The target was phospho-2-dehydro-3-deoxyheptonate aldolase/chorismate mutase from an uncultured Duncaniella species.

Target sequence, possibly a single domain: MLSLLVVRDEHYSTEGLHQLRGQIDECDNQLMDLLAKRMRVCREIGTYKKEHNMTIVQTSRYNEILDKRGAQAALCGMSPEFAAQIFEHIHEESVRQQLEILNQK

Starting nanobody, numbered sequentially along the chain: QVQLQESGGGLVQAGGSLRLSCAASGSTSGIRATGWYRQAPGKEREQVAGILRSGLSDYADSVKGRFTISRDNDTVYLQMNSLKPEDTAVYYCAAVVVNYDGRRLASEYWGQGTQVTVSS

All structures and binding effects described here came from computation, not from experiment.

The first variant combined S57I in the binder's CDR2 with V96A in CDR3. S57 had only grazed target V57 and L99, while V96 had rested against target T59 and N63. Computed binding went down sharply, and the starting nanobody remained the working design. No reliable complex emerged, so contacts could not explain the loss. Alanine may have left a hollow, or isoleucine may have disturbed CDR2.

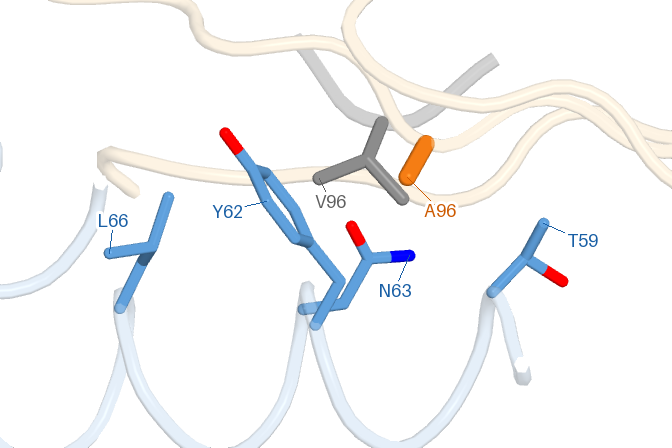
V96A near target T59, Y62, N63 and L66, with the old side chain gray, the new one orange and target residues blue. Each close-up shows one of several predicted models, with close polar atoms joined by dashes; the description keeps to bonds found in a majority of the models.

V98F enlarged a CDR3 valine that had touched target A84. Predicted affinity was lower. The ring reached target P80 and E81 as well as A84, but binder L105 lost its own contact with A84, suggesting that the added bulk competed with a neighbor.

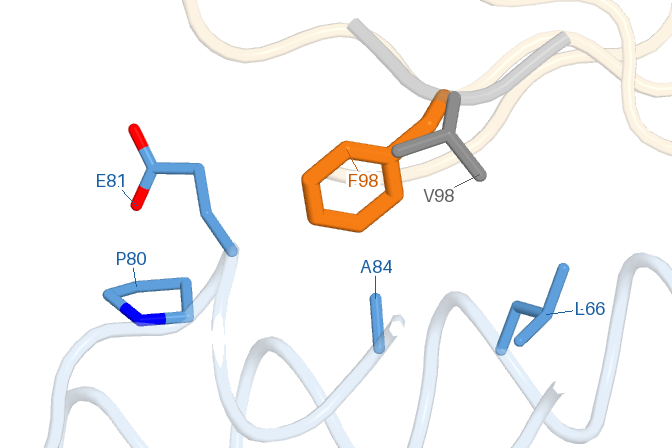
V98F beside target L66, P80, E81 and A84.

D101N and L105Y came together in CDR3. D101 had made no lasting target contact, while L105 had lain against target G70, P80 and A84, its backbone hydrogen-bonded to D67. Computed binding went up, and this variant became the working design. Y105 kept the backbone bond and spread across target D67, G70, A71, A74 and P80, whereas N101 stayed off the interface. A flat ring plausibly suited the shallow surface formed by glycine and alanines, although neither swap was tested alone.

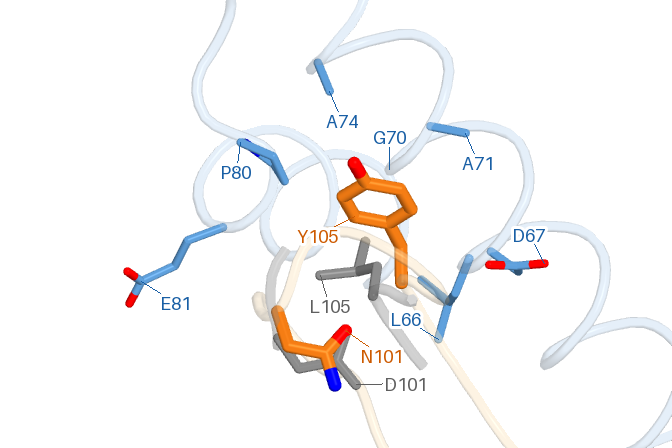
L105Y and D101N, with target D67, G70, A71, A74 and P80.

The next variant paired R104E with Y105R. Binder R104 had formed a salt bridge with target D67, and Y105 had covered the adjoining patch. Predicted affinity was far lower. E104 found no steady partner, while R105 took over the salt bridge and touched target G70 and A71, but not A74 or P80. Moving the positive charge apparently could not make up for losing the ring and placing an acid near target D67.

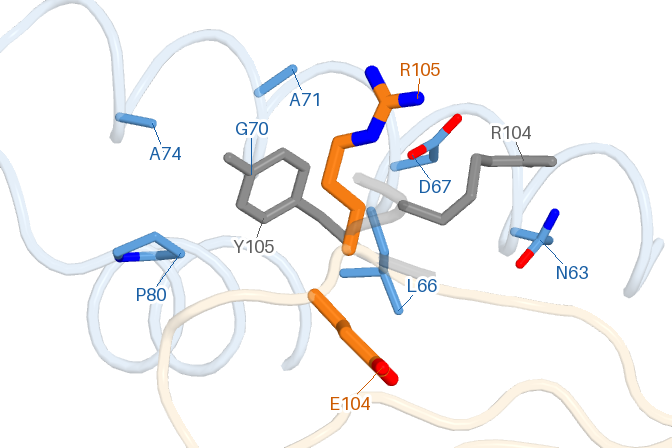
Y105R and R104E around target D67, G70, A71, A74 and P80.

S54Y replaced a CDR2 serine that had hydrogen-bonded to target E92 through both backbone and side chain. Computed binding was essentially unchanged, and the swap was not kept. Tyrosine leaned against E92 instead, its packing perhaps offsetting the lost bonds.

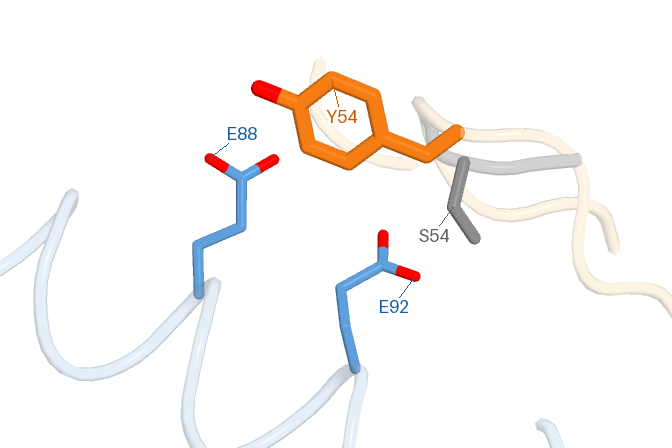
S54Y next to target E88 and E92.

S54N put an amide in place of the same serine, the partner of target E92. Predicted affinity stayed about level, and the working design retained serine. Asparagine touched E92 without bonding to it, and binder R53 lost its backbone bond there too. These hydrogen bonds seemed to add little, possibly because water could replace them.

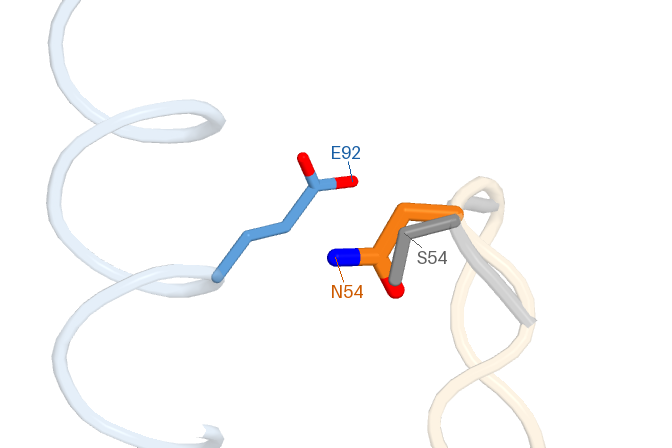
S54N facing target E92.

G35D in CDR1 accompanied L56N in CDR2. G35 had scarcely reached target T59, and L56 had nestled against target V95, R96 and L99. Computed binding went down. D35 gained a hydrogen bond to T59, but binder Y37 and Q47 lost theirs to that residue, and N56 retained only the L99 contact. Either the disrupted polar network or the reduced hydrophobic cover could have been responsible.

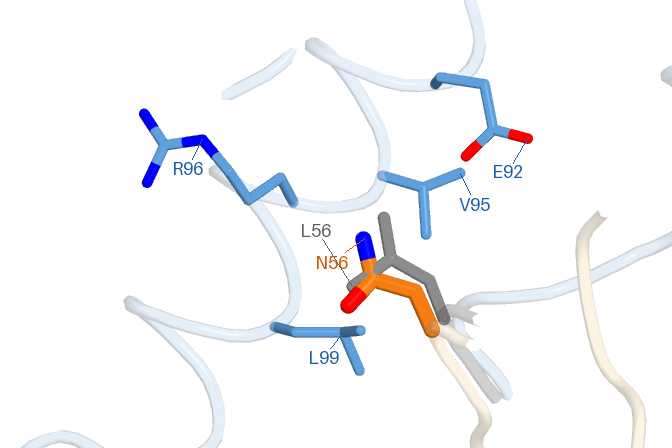
L56N near target E92, V95, R96 and L99.

Another variant joined D58L to Y105W. Binder D58, in CDR2, had hydrogen-bonded to the backbone of target I56 and touched V57 and L99, while Y105 had occupied the target patch around G70 and A74. Predicted affinity was much lower. The nanobody docked differently, with L58 against target M54 and L99, and W105 against target L66, E81 and A84. Leucine's side chain could not supply the hydrogen bond, and tryptophan may have been too large for tyrosine's place, but their effects could not be separated.

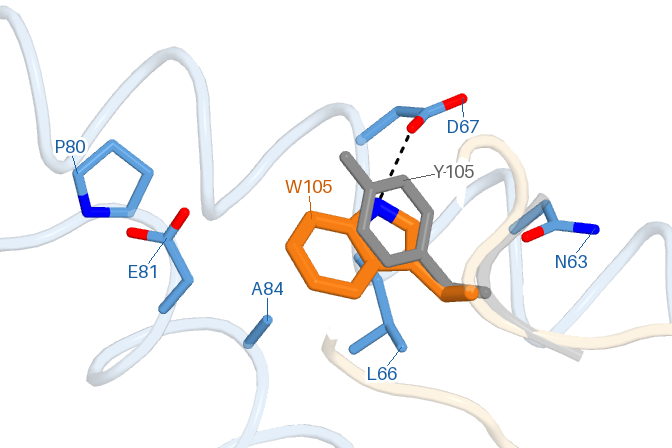
Y105W near target N63, L66, D67, E81 and A84, with the old binder laid onto the new pose.

R32E reversed the charge of a CDR1 arginine that had lain along target Y62 and L66 and formed a salt bridge with E88. Computed binding went down. Glutamate preserved the packing and hydrogen-bonded to Y62, but it brought a negative charge close to E88, making repulsion a likely cause. Binder R53 and S54 also lost their backbone bonds to target E92.

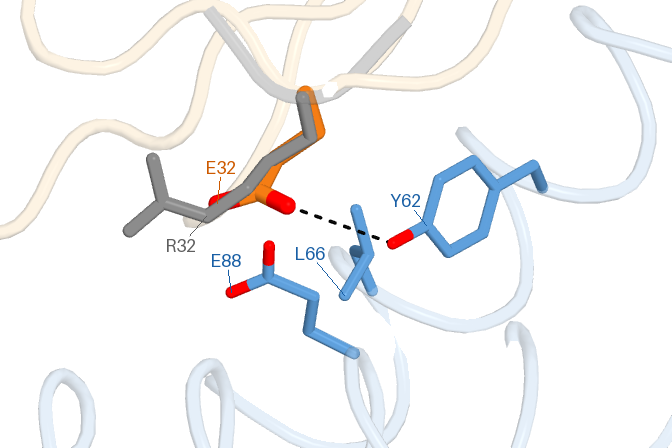
R32E among target Y62, L66 and E88.

A106S added a hydroxyl to a CDR3 alanine that had touched target L66 and D67, with a backbone bond to the latter. Predicted affinity was higher, and the swap joined the working design. Serine kept both packing contacts and hydrogen-bonded to target N63, though the backbone bond was gone. It probably supplied a polar partner while adding very little bulk. Nearby, binder V98 regained target A84, and binder Y100 let go of target P80 and E81.

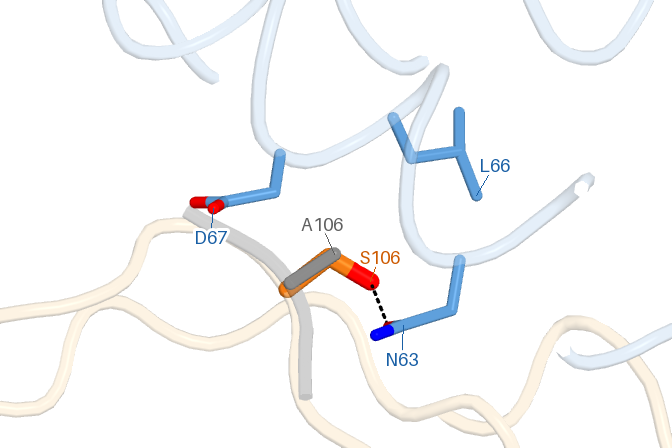
A106S beside target N63, L66 and D67.

S106T then added a methyl group to that serine, which had sat against target N63, L66 and D67. Computed binding went down steeply. Threonine still bonded to N63 and even made additional hydrogen bonds, but binder S107 lost its backbone bond to N63, and binder V98 lost contact with target L66. The branched side chain may have pushed the surrounding loop out of its fit.

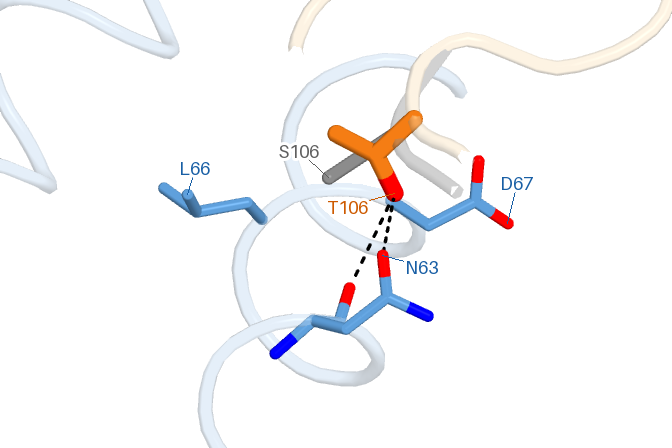
S106T against target N63, L66 and D67.

D58E lengthened the binder aspartate that had held the backbone of target I56 and touched V57 and L99. The result was lower predicted affinity. Glutamate contacted target V57 and V95 but missed the I56 bond, while binder Y37 and Q47 lost bonds to target T59 and V57, respectively. Since the charge was unchanged, reach appeared to matter here.

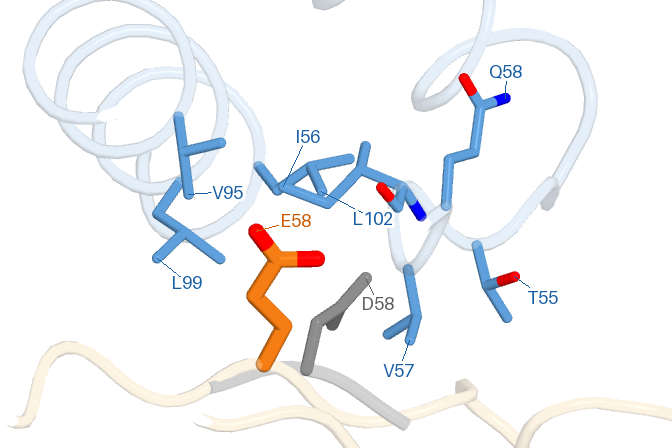
D58E near target I56, V57, V95 and L99.

A33F and L52R were introduced together. Binder A33 had touched target Y62, and L52 had sat among target V57, Y62, H91, E92 and V95. Computed binding went far down, and the nanobody could not be placed with confidence. With no contacts to inspect, crowding around Y62 and burial of a charge remained only possible explanations.

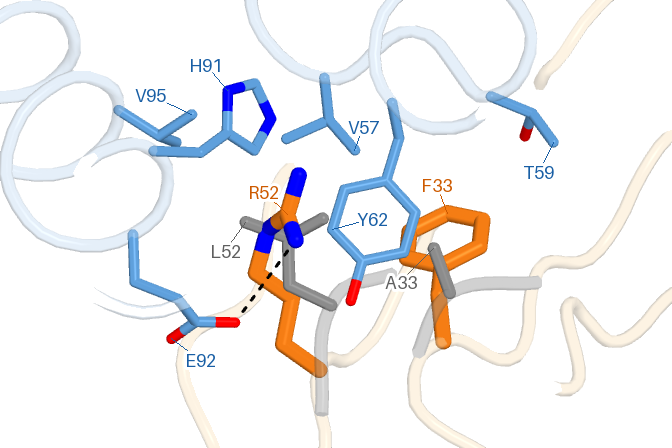
L52R and A33F, with target V57, Y62, H91, E92 and V95.

L52F with D58S changed both the leucine in that target pocket and the aspartate bonded to target I56. Predicted affinity came out lower. F52 kept most of the pocket contacts but lost target V57, while S58 touched target V57 and L99 without bonding to I56. The ring may have fitted poorly, the serine may have been too short, or both.

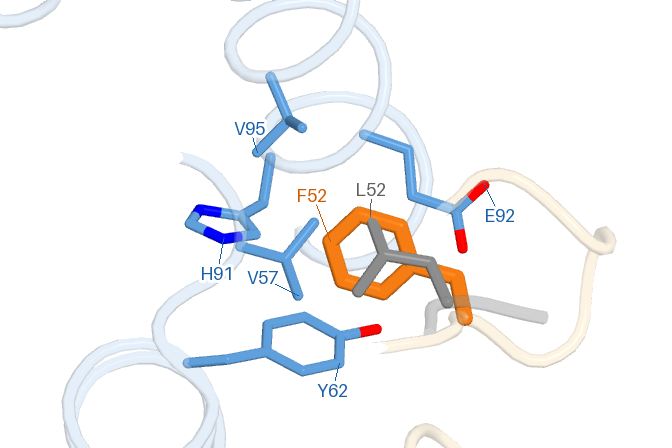
L52F among target V57, Y62, H91, E92 and V95.

Y105G and S106A trimmed two CDR3 side chains. The tyrosine had covered target G70, A71, A74 and P80, and the serine had bonded to target N63. Computed binding went down. G105 held target D67 through its backbone but left the patch uncovered, and A106 kept its packing without the N63 bond. Both losses could have contributed.

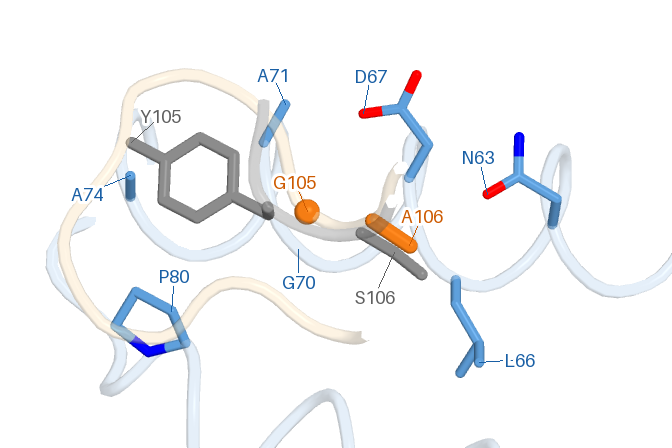
Y105G and S106A near target N63, D67, G70, A71, A74 and P80.

R32G removed the binder side chain that had spanned target Y62 and L66 and paired with E88. Predicted affinity was lower than for the working design. Glycine made only glancing contact, and binder L52 lost touch with target H91. With no repelling charge introduced, this suggested that arginine's salt bridge and packing were useful in themselves, although added loop flexibility may also have mattered.

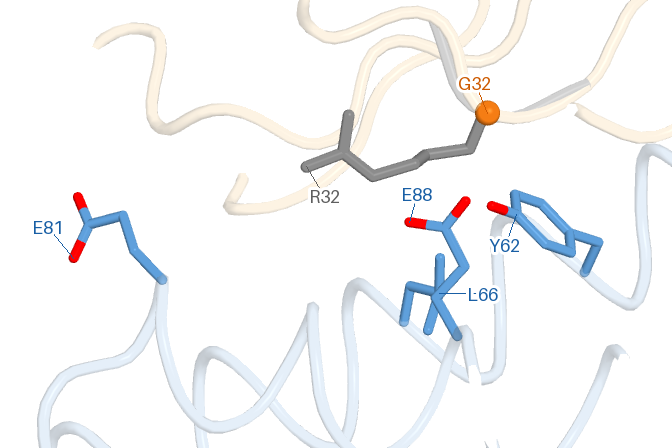
R32G beside target Y62, L66, E81 and E88.

L52Y was a single swap of the binder leucine enclosed by target V57, Y62, H91, E92 and V95. Computed binding went down by a large margin. Tyrosine gained a hydrogen bond to H91 but lost V57, as phenylalanine had, and binder R53 and S54 lost their backbone bonds to target E92. Because S54N had shed those bonds at no clear cost, poor fit of the ring seemed the likelier cause.

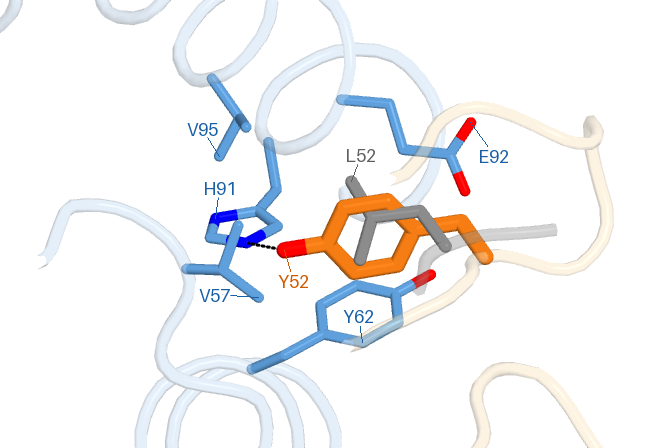
L52Y surrounded by target V57, Y62, H91, E92 and V95.

D58Y placed an aromatic ring where the binder aspartate had bonded to target I56 and touched V57 and L99. Predicted affinity was far lower. No dependable bound structure was obtained, leaving the cause uncertain, though the result agreed with a need for a short hydrogen-bond acceptor there.

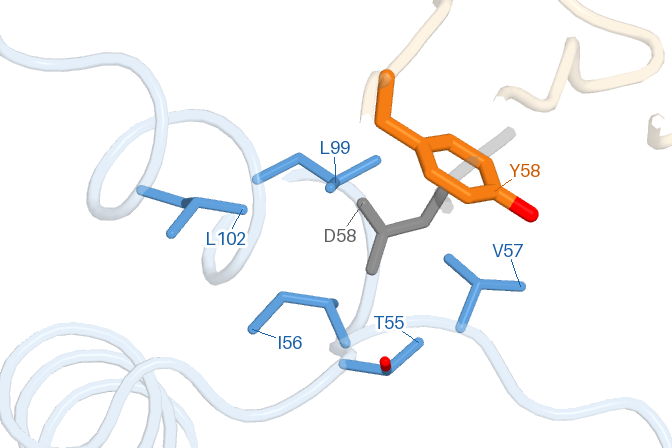
D58Y near target T55, I56, V57, L99 and L102.

The best design overall carried D101N, L105Y and A106S. Its predicted affinity was far higher than that of the starting nanobody, and its interface was modelled with confidence.

Final sequence: QVQLQESGGGLVQAGGSLRLSCAASGSTSGIRATGWYRQAPGKEREQVAGILRSGLSDYADSVKGRFTISRDNDTVYLQMNSLKPEDTAVYYCAAVVVNYNGRRYSSEYWGQGTQVTVSS

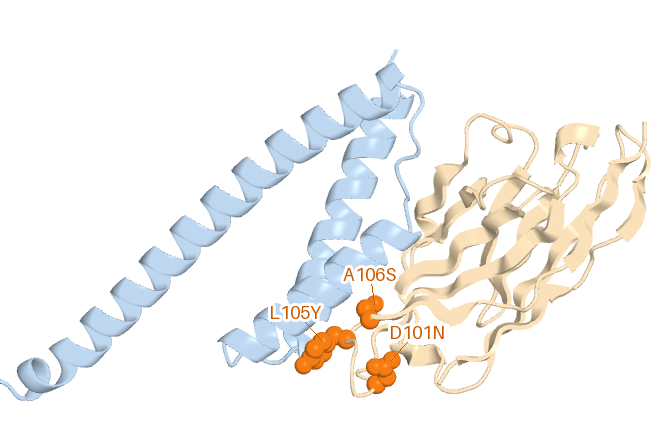
The final complex, with the target pale blue, the binder pale orange and side chains that differ from the start as orange spheres.

The predictions favored a binder with a compact hydrophobic leucine at 52, beside target V57, Y62 and V95, and a short aspartate at 58 to meet the backbone of target I56. They favored arginine at binder 32 against target E88 and a small, unbranched serine at 106 against target N63. Paired swaps gave less direct support to binder Y105 over the target's glycine and alanine patch, R104 beside target D67, and hydrophobic L56 and V96. Binder Y37 and Q47 were never swapped, but several variants with lower predicted affinity had lost some of their hydrogen bonds to target T59 or S60. Binder position 54 tolerated both replacements tried.

The changes to avoid, by these predictions, were extra bulk at binder 52, 58 or 98, branching at 106, and acids facing target E88 or, less certainly, D67. A new hydrogen bond or contact was no guarantee of higher computed binding, particularly when it unsettled neighbors that already fitted.